Editing a nanobody against a Halosimplex DUF7344 protein

The target is a DUF7344 domain-containing protein from Halosimplex, possibly just one domain of it: MTVDDEDELDTAFELLADRRRRAVVEFLRAAPRGALELPALVDAVATECEADPDALASSLHHRHLPKLDDAGVVEFDREEGVVSYDSHPLVERCLDVAQSYRSDQWMHRSSKSD

The starting binder is a nanobody (VHH), numbered sequentially along its chain: QVQLVETGGGLVQPGGSLKLSCAASGSTFGIFAMGWYRQAPGKQRELVATMIGGYIIYSEDSVKGRFTISRDNAKNTVYLQMNSLKPEDTAVYYCNAQVFRGGISDYWGQGTQVTVSS

The two are predicted to dock like this:
Amino acid sequence: MTVDDEDELDTAFELLADRRRRAVVEFLRAAPRGALELPALVDAVATECEADPDALASSLHHRHLPKLDDAGVVEFDREEGVVSYDSHPLVERCLDVAQSYRSDQWMHRSSKSD
Amino acid sequence: QVQLVETGGGLVQPGGSLKLSCAASGSTFGIFAMGWYRQAPGKQRELVATMIGGYIIYSEDSVKGRFTISRDNAKNTVYLQMNSLKPEDTAVYYCNAQVFRGGISDYWGQGTQVTVSS
């Protein structure tokens, strides 16, 4: 194990500490060819996070997509307005754990609301 | 549990038209994408067209200009208008819905047969 391994782990946790960034990666992984045009991505993430689409588009463009791009998780082609997912095994494993946790929470809420 | 019901399939002559419909029911909260796949005899199921919200995010090259996907979000219904049908379009057409609820899940309809033959 190297220092680079610990830095990757720190980066993955920092990237995934935001709901909007998690949603971006999830939608891109589900998309055909692993890519979405920015308007479609904004619409999907805004709906999931119950956010204003214009404000979200600005924060994705200026903050969240650059963070993901710098870390090699996505590729943001500004000229074409397309965002692509780059395979990232560590990020994928972390998201799988988060999904499992969220699924358990939904089940608990549903049983109590009955 | 999302249930998908396709309608509109049938037998049509080459050059003809069909419009497929797929209505989603059940726990439809969280459906973010709806689309159409097809599977010809002896072939793998392939994506034909799909939409996220009001945006078309994929159309197969062989159907561009002939097939148009559209969606009525209020009815949770997706449509496939198929024009200028060819024998090679013969397949079972499946509706797909993708749901984001703590992760992404796929739901499938039972399929509707489209046959293009003289």

The site is largely helical. Target F27 lies near acidic E26 and E48, loop residues P32 and R33 lead to L36 on a strand, and other helical stretches supply P39, A40, D43, Q99 and R102. Each variant is compared with the template, the best design so far. All structures and outcomes here are computed predictions, not laboratory measurements.

1. Y58I and G102M edit the starting design. In CDR2, Y58 rests on target P32 and R33; in CDR3, the G102 backbone hydrogen-bonds to target R102. The variant's predicted affinity comes out far behind the template's. No reliable pose emerges. Losing the ring or crowding the glycine's place could each be responsible.

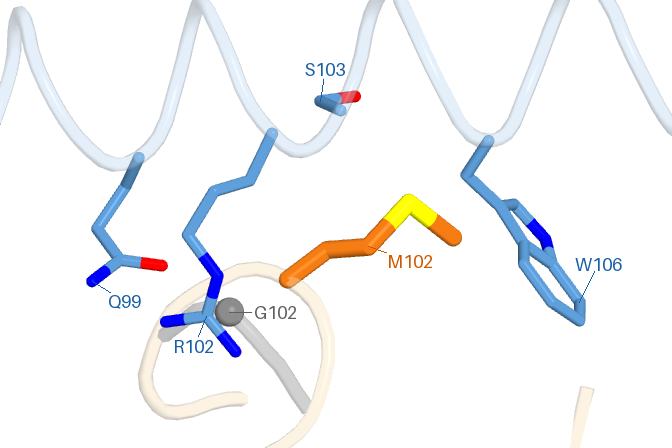
G102M near target Q99, R102, S103 and W106, with the old side chain gray, the new one orange and target residues blue. Only one of the repeated predictions is pictured each time, with dashes for its possible hydrogen bonds; the text follows the consensus of the predictions, so the two can differ.

2. F100Q replaces a CDR3 ring lying against target E26, F27 and E48. Once it is in the sequence, predicted affinity is much lower. The binder has no dependable placement, suggesting that a flexible amide cannot replace the ring's nonpolar packing.

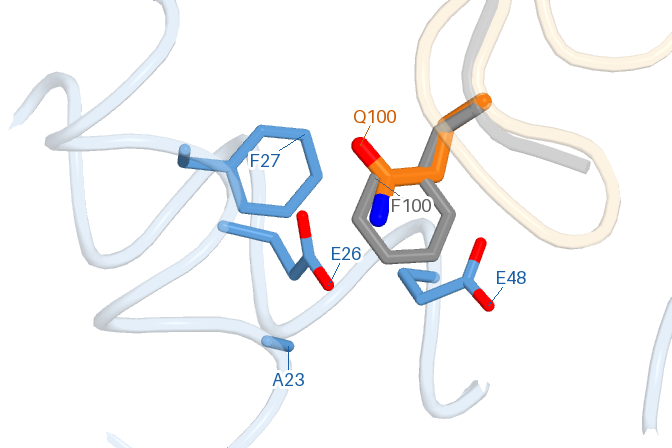
F100Q, overlaid on the template's pose, with target A23, E26, F27 and E48.

3. Y58H and G103F alter the tyrosine on target P32 and R33 and a CDR3 glycine that grazes target Q99 and R102. Predicted binding is judged worse. F103 meets target Q99 and F100 gains A23, but H58 has no steady partner. Binder I52 and I57 also lose target L36, and Y55 loses D43, so weakened CDR2 packing may outweigh the gains.

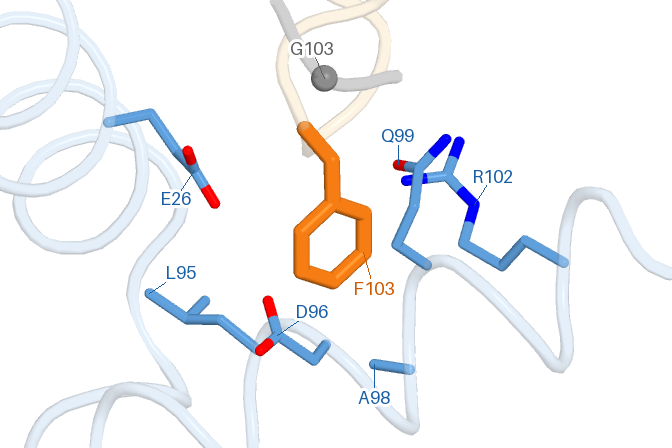
G103F with target E26, Q99 and R102.

4. I52T and I57Y change CDR2 isoleucines that both touch target L36, with I57 also reaching P32. Together they produce much looser predicted binding. The pose is uncertain. This nonpolar patch may suit neither a smaller polar residue nor a bulky ring, though their effects cannot be separated.

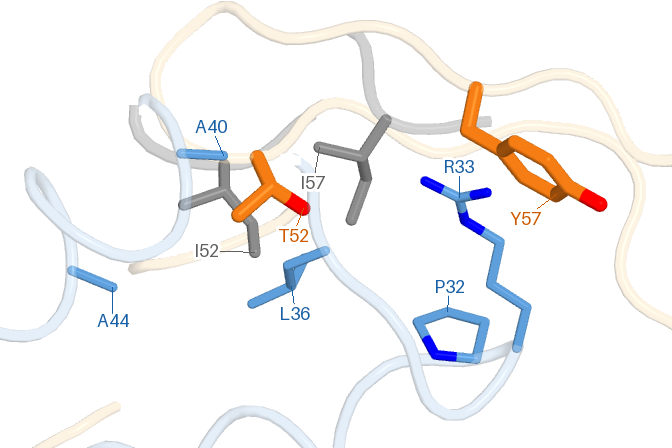
I52T and I57Y with target P32, R33, L36, A40 and A44.

5. G53K and Y55L are both in CDR2, where G53 brushes target D43 and Y55 covers P39, A40 and D43. Predicted affinity comes out behind. The binder sits differently: K53 forms salt bridges with target E26 and E48 and touches F27, while L55 meets F27, A44 and T47. The new charge pairs apparently do not make up for the original arrangement.

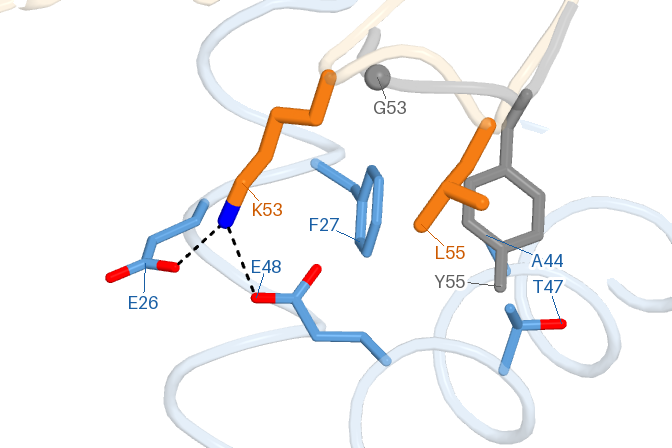
G53K and Y55L, with the old binder overlaid on the new pose, near target E26, F27, A44, T47 and E48.

6. Y58W enlarges the ring on target P32 and R33, while R101L replaces a CDR3 arginine touching target W106. With both in place, predicted affinity is lower. No trustworthy pose shows why. Tryptophan may fit the loop poorly, or the arginine may be missed.

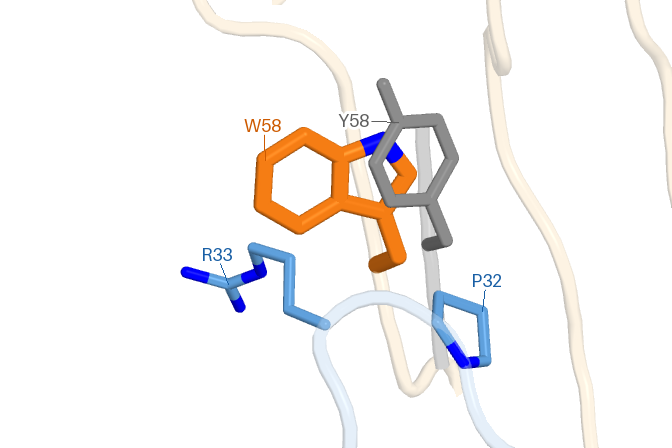
Y58W with target P32 and R33.

7. Y55S shrinks the residue on target P39, A40 and D43, and G103K adds a charge beside target Q99 and R102. Modelled binding is judged worse. The placement is unresolved, but serine would cover less of the helix, and lysine could be repelled by target R102.

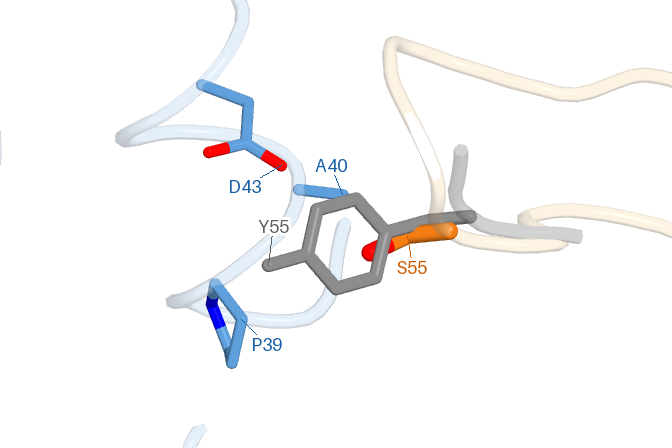
Y55S with target P39, A40 and D43.

8. F100N puts a short amide in place of the ring on target E26, F27 and E48. It produces looser predicted binding. N100 hydrogen-bonds to target E26 but loses the packing. As with glutamine, a polar group seems a poor exchange for a broad nonpolar face.

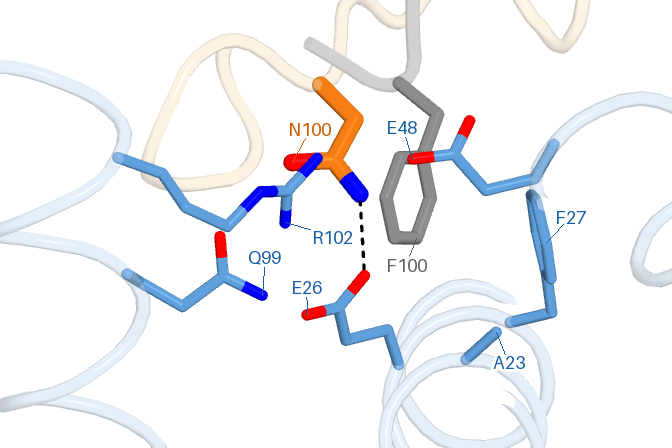
F100N with target A23, E26, F27 and E48.

9. G54K changes a CDR2 position with no steady partner, and I104V trims a CDR3 residue on target E26, F27 and A30. Predicted affinity comes out ahead, and this variant becomes the template. V104 keeps only target A30, while K54 makes no lasting contact. The contacts do not explain the gain, and neither edit can be credited alone.

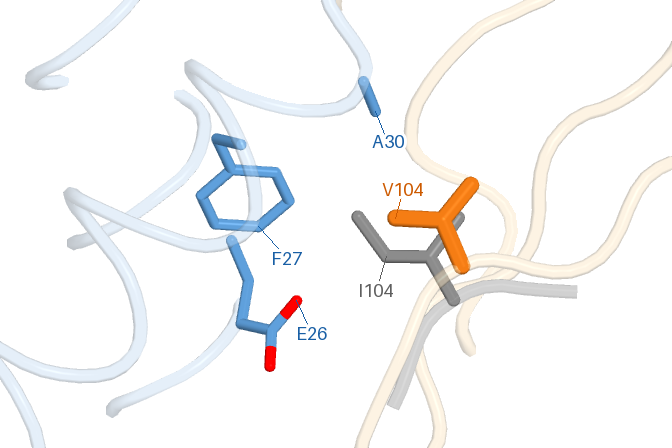
I104V with target E26, F27 and A30.

10. Y55I replaces the ring on target P39, A40 and D43, and G102T alters the glycine whose backbone bonds to target R102. With these edits, expected affinity is much lower. No convincing pose is found. Both new side chains branch close to the backbone, which may hinder the loops' fit.

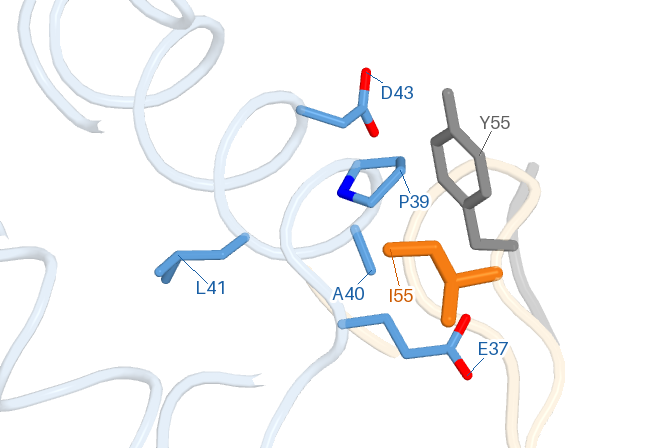
Y55I, overlaid on the template's pose, with target P39, A40 and D43.

11. F32Y adds a hydroxyl to the CDR1 ring that lies on target F27. Predicted binding is judged better, and the edit joins the template. Y32 stays on F27, while binder I52 gains target A40 and V104 gains E26. No hydrogen bond from the hydroxyl appears, so the benefit may come from better seating of the neighboring loops.

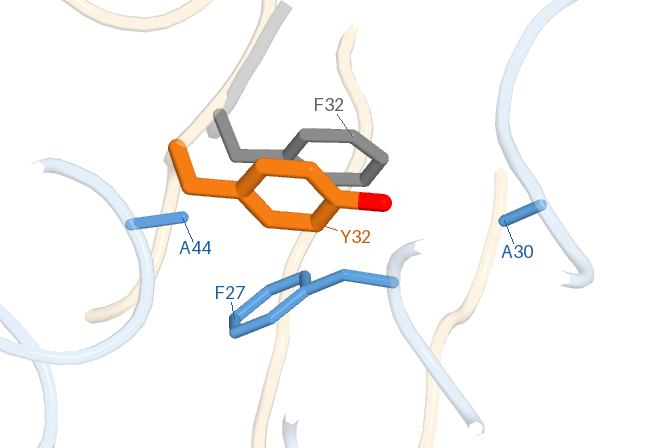
F32Y with target F27, A30 and A44.

12. G102P and S105G edit CDR3, where G102 bonds to target R102 and S105 grazes target Q99. They produce much looser predicted binding. The pose is unreliable. Proline restricts the backbone and lacks an amide hydrogen, while the new glycine adds flexibility; either could disturb the loop.

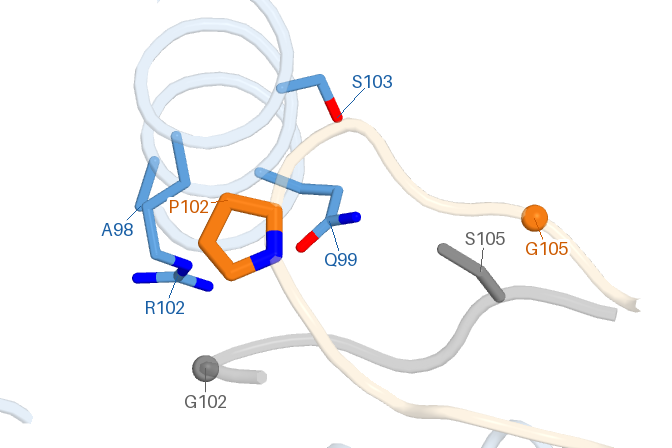
G102P and S105G, overlaid on the template's pose, with target A98, Q99, R102 and S103.

13. Y32S removes the ring lying against target F27. Its predicted affinity comes out far behind. S32 still touches F27, but binder I52 loses target A40 and I57 loses P32. A hydroxyl alone seems insufficient, and the ring probably helps hold CDR2 in position.

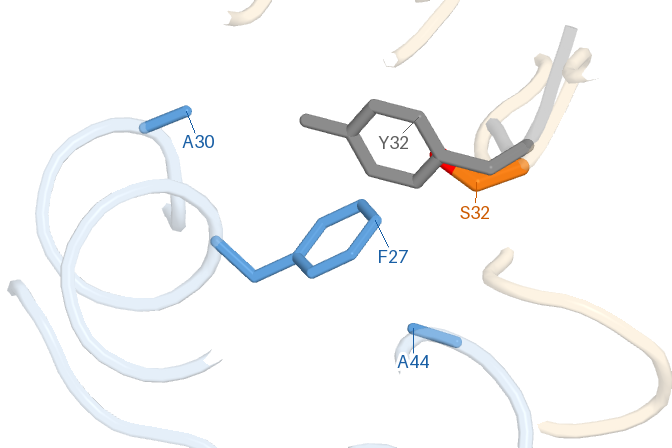
Y32S with target F27, A30 and A44.

14. Y32E and G103D introduce acids, one at the contact with target F27, the other where glycine brushes target E26, Q99 and R102. Once they are in, predicted affinity is much lower. No clear pose forms. Losing the ring could be enough, and repulsion from target E26 and E48 may add to the cost.

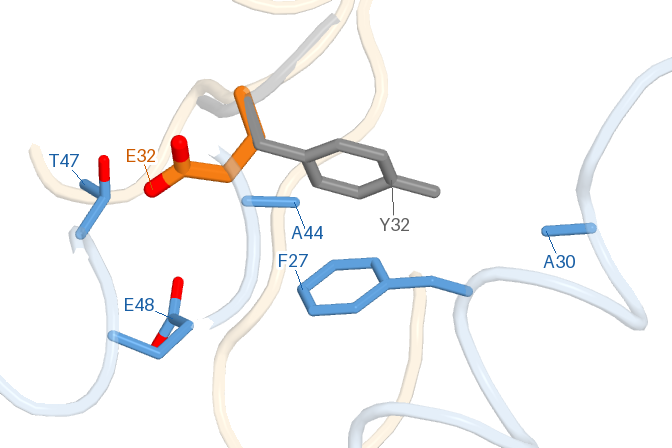
Y32E, overlaid on the template's pose, with target F27, A30, A44, T47 and E48.

15. Q98F changes a CDR3 residue that just reaches target A30, and F100E replaces the ring now on target A23, E26, F27 and E48. Computed binding is judged much worse. The binder has no settled placement. Glutamate would give up the ring's packing and face the target's acids, a likely cost that leaves Q98F's own effect unknown.

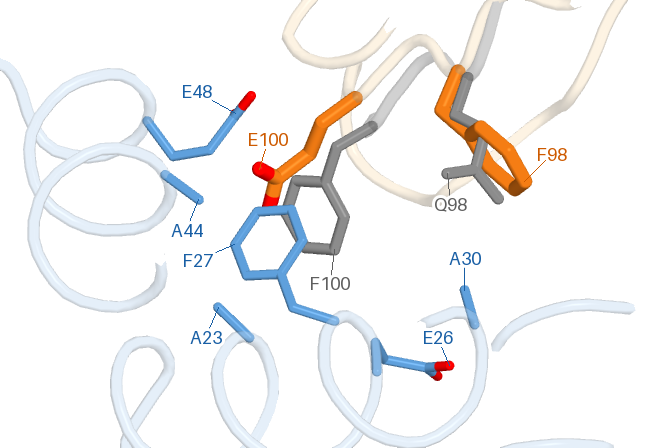
Q98F and F100E, overlaid on the template's pose, with target A23, E26, F27, A30 and E48.

16. D106N neutralizes a CDR3 residue with no steady target contact. It produces roughly equivalent predicted binding and is not carried forward. N106 also lacks a partner, so this charge seems to matter little to the interface.

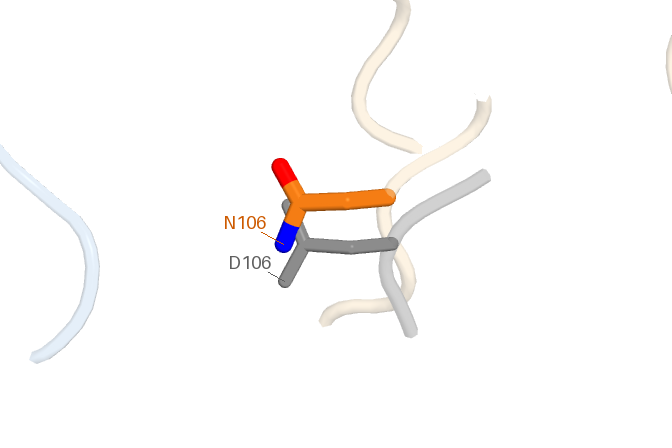
D106N, with no target residue close enough to be drawn.

17. F100I swaps the ring on target A23, E26, F27 and E48 for a branched chain, and R101K changes an arginine now grazing target R102. Predicted affinity comes out behind. I100 keeps only target F27 and E48, and K101 has no steady partner. Binder Y32 gains target T47, but Y55 loses D43, V104 loses E26, and G102 loses its hydrogen bond. Nonpolar character alone may not suffice at position 100, though R101K could contribute.

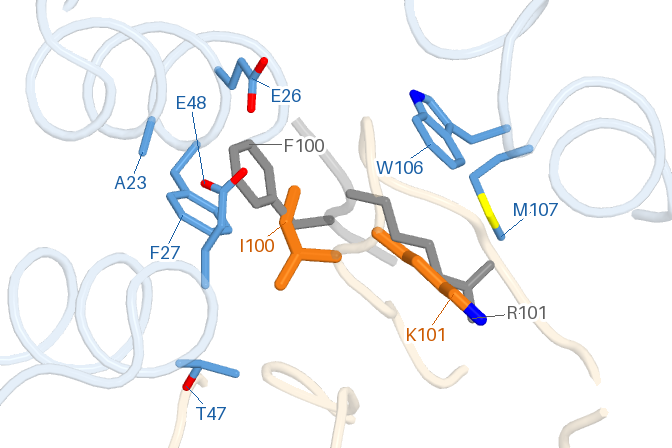
F100I and R101K with target A23, E26, F27, E48 and W106.

18. T50K replaces a CDR2 threonine on target P32, and G103T changes the glycine near target E26, Q99 and R102. With both in the sequence, predicted affinity is higher, and they are kept. T103 hydrogen-bonds to target E26 and rests against Q99, while K50 has no steady contact and V104 loses E26. A small, neutral hydrogen-bond donor plausibly suits this spot, although neither edit is tested alone.

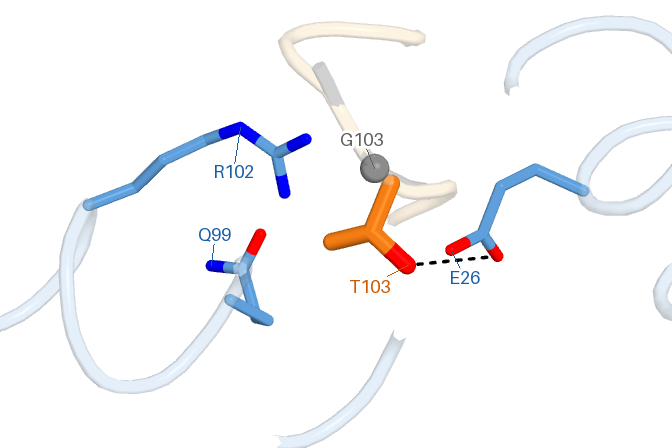
G103T with target E26, Q99 and R102.

The best design carries F32Y, T50K, G54K, G103T and I104V. Its interface is modelled with confidence, and it is predicted to bind far better than the start: QVQLVETGGGLVQPGGSLKLSCAASGSTFGIYAMGWYRQAPGKQRELVAKMIGKYIIYSEDSVKGRFTISRDNAKNTVYLQMNSLKPEDTAVYYCNAQVFRGTVSDYWGQGTQVTVSS

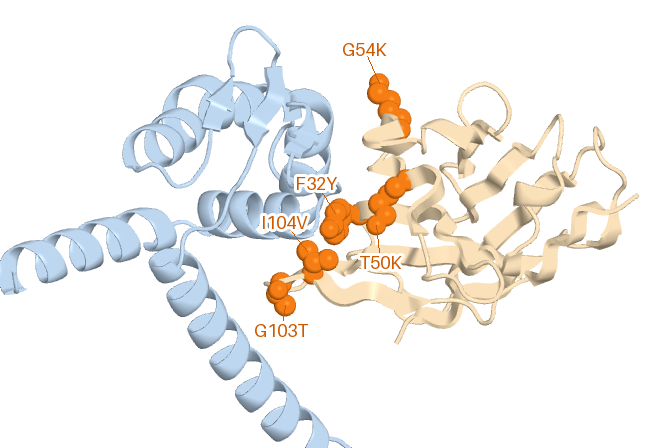
The final complex, with the target pale blue, the binder pale orange and side chains that differ from the start as orange spheres.

The predictions favor aromatic rings against target F27. Tyrosine does best at binder position 32, and phenylalanine at 100, where it also covers target A23, E26 and E48. Single edits support both preferences.

Elsewhere the evidence comes from paired edits and modelled contacts, so it is less certain. In CDR2, the predictions favor nonpolar I52 and I57 on target L36, Y55 across P39, A40 and D43, and Y58 on P32 and R33, with framework L47 also resting on P32. In CDR3, they favor glycine at 102 with its backbone bond to target R102, a small polar threonine at 103 for E26, and a compact valine at 104 on A30. The lysines at binder 50 and 54 have no demonstrated role at the interface.

The predictions disfavor removing the rings at binder 32 and 100, adding acids near target E26 and E48, replacing binder G102, and putting bulky or charged residues at binder 103. A new hydrogen bond or salt bridge is not expected to help here if it costs the main packing.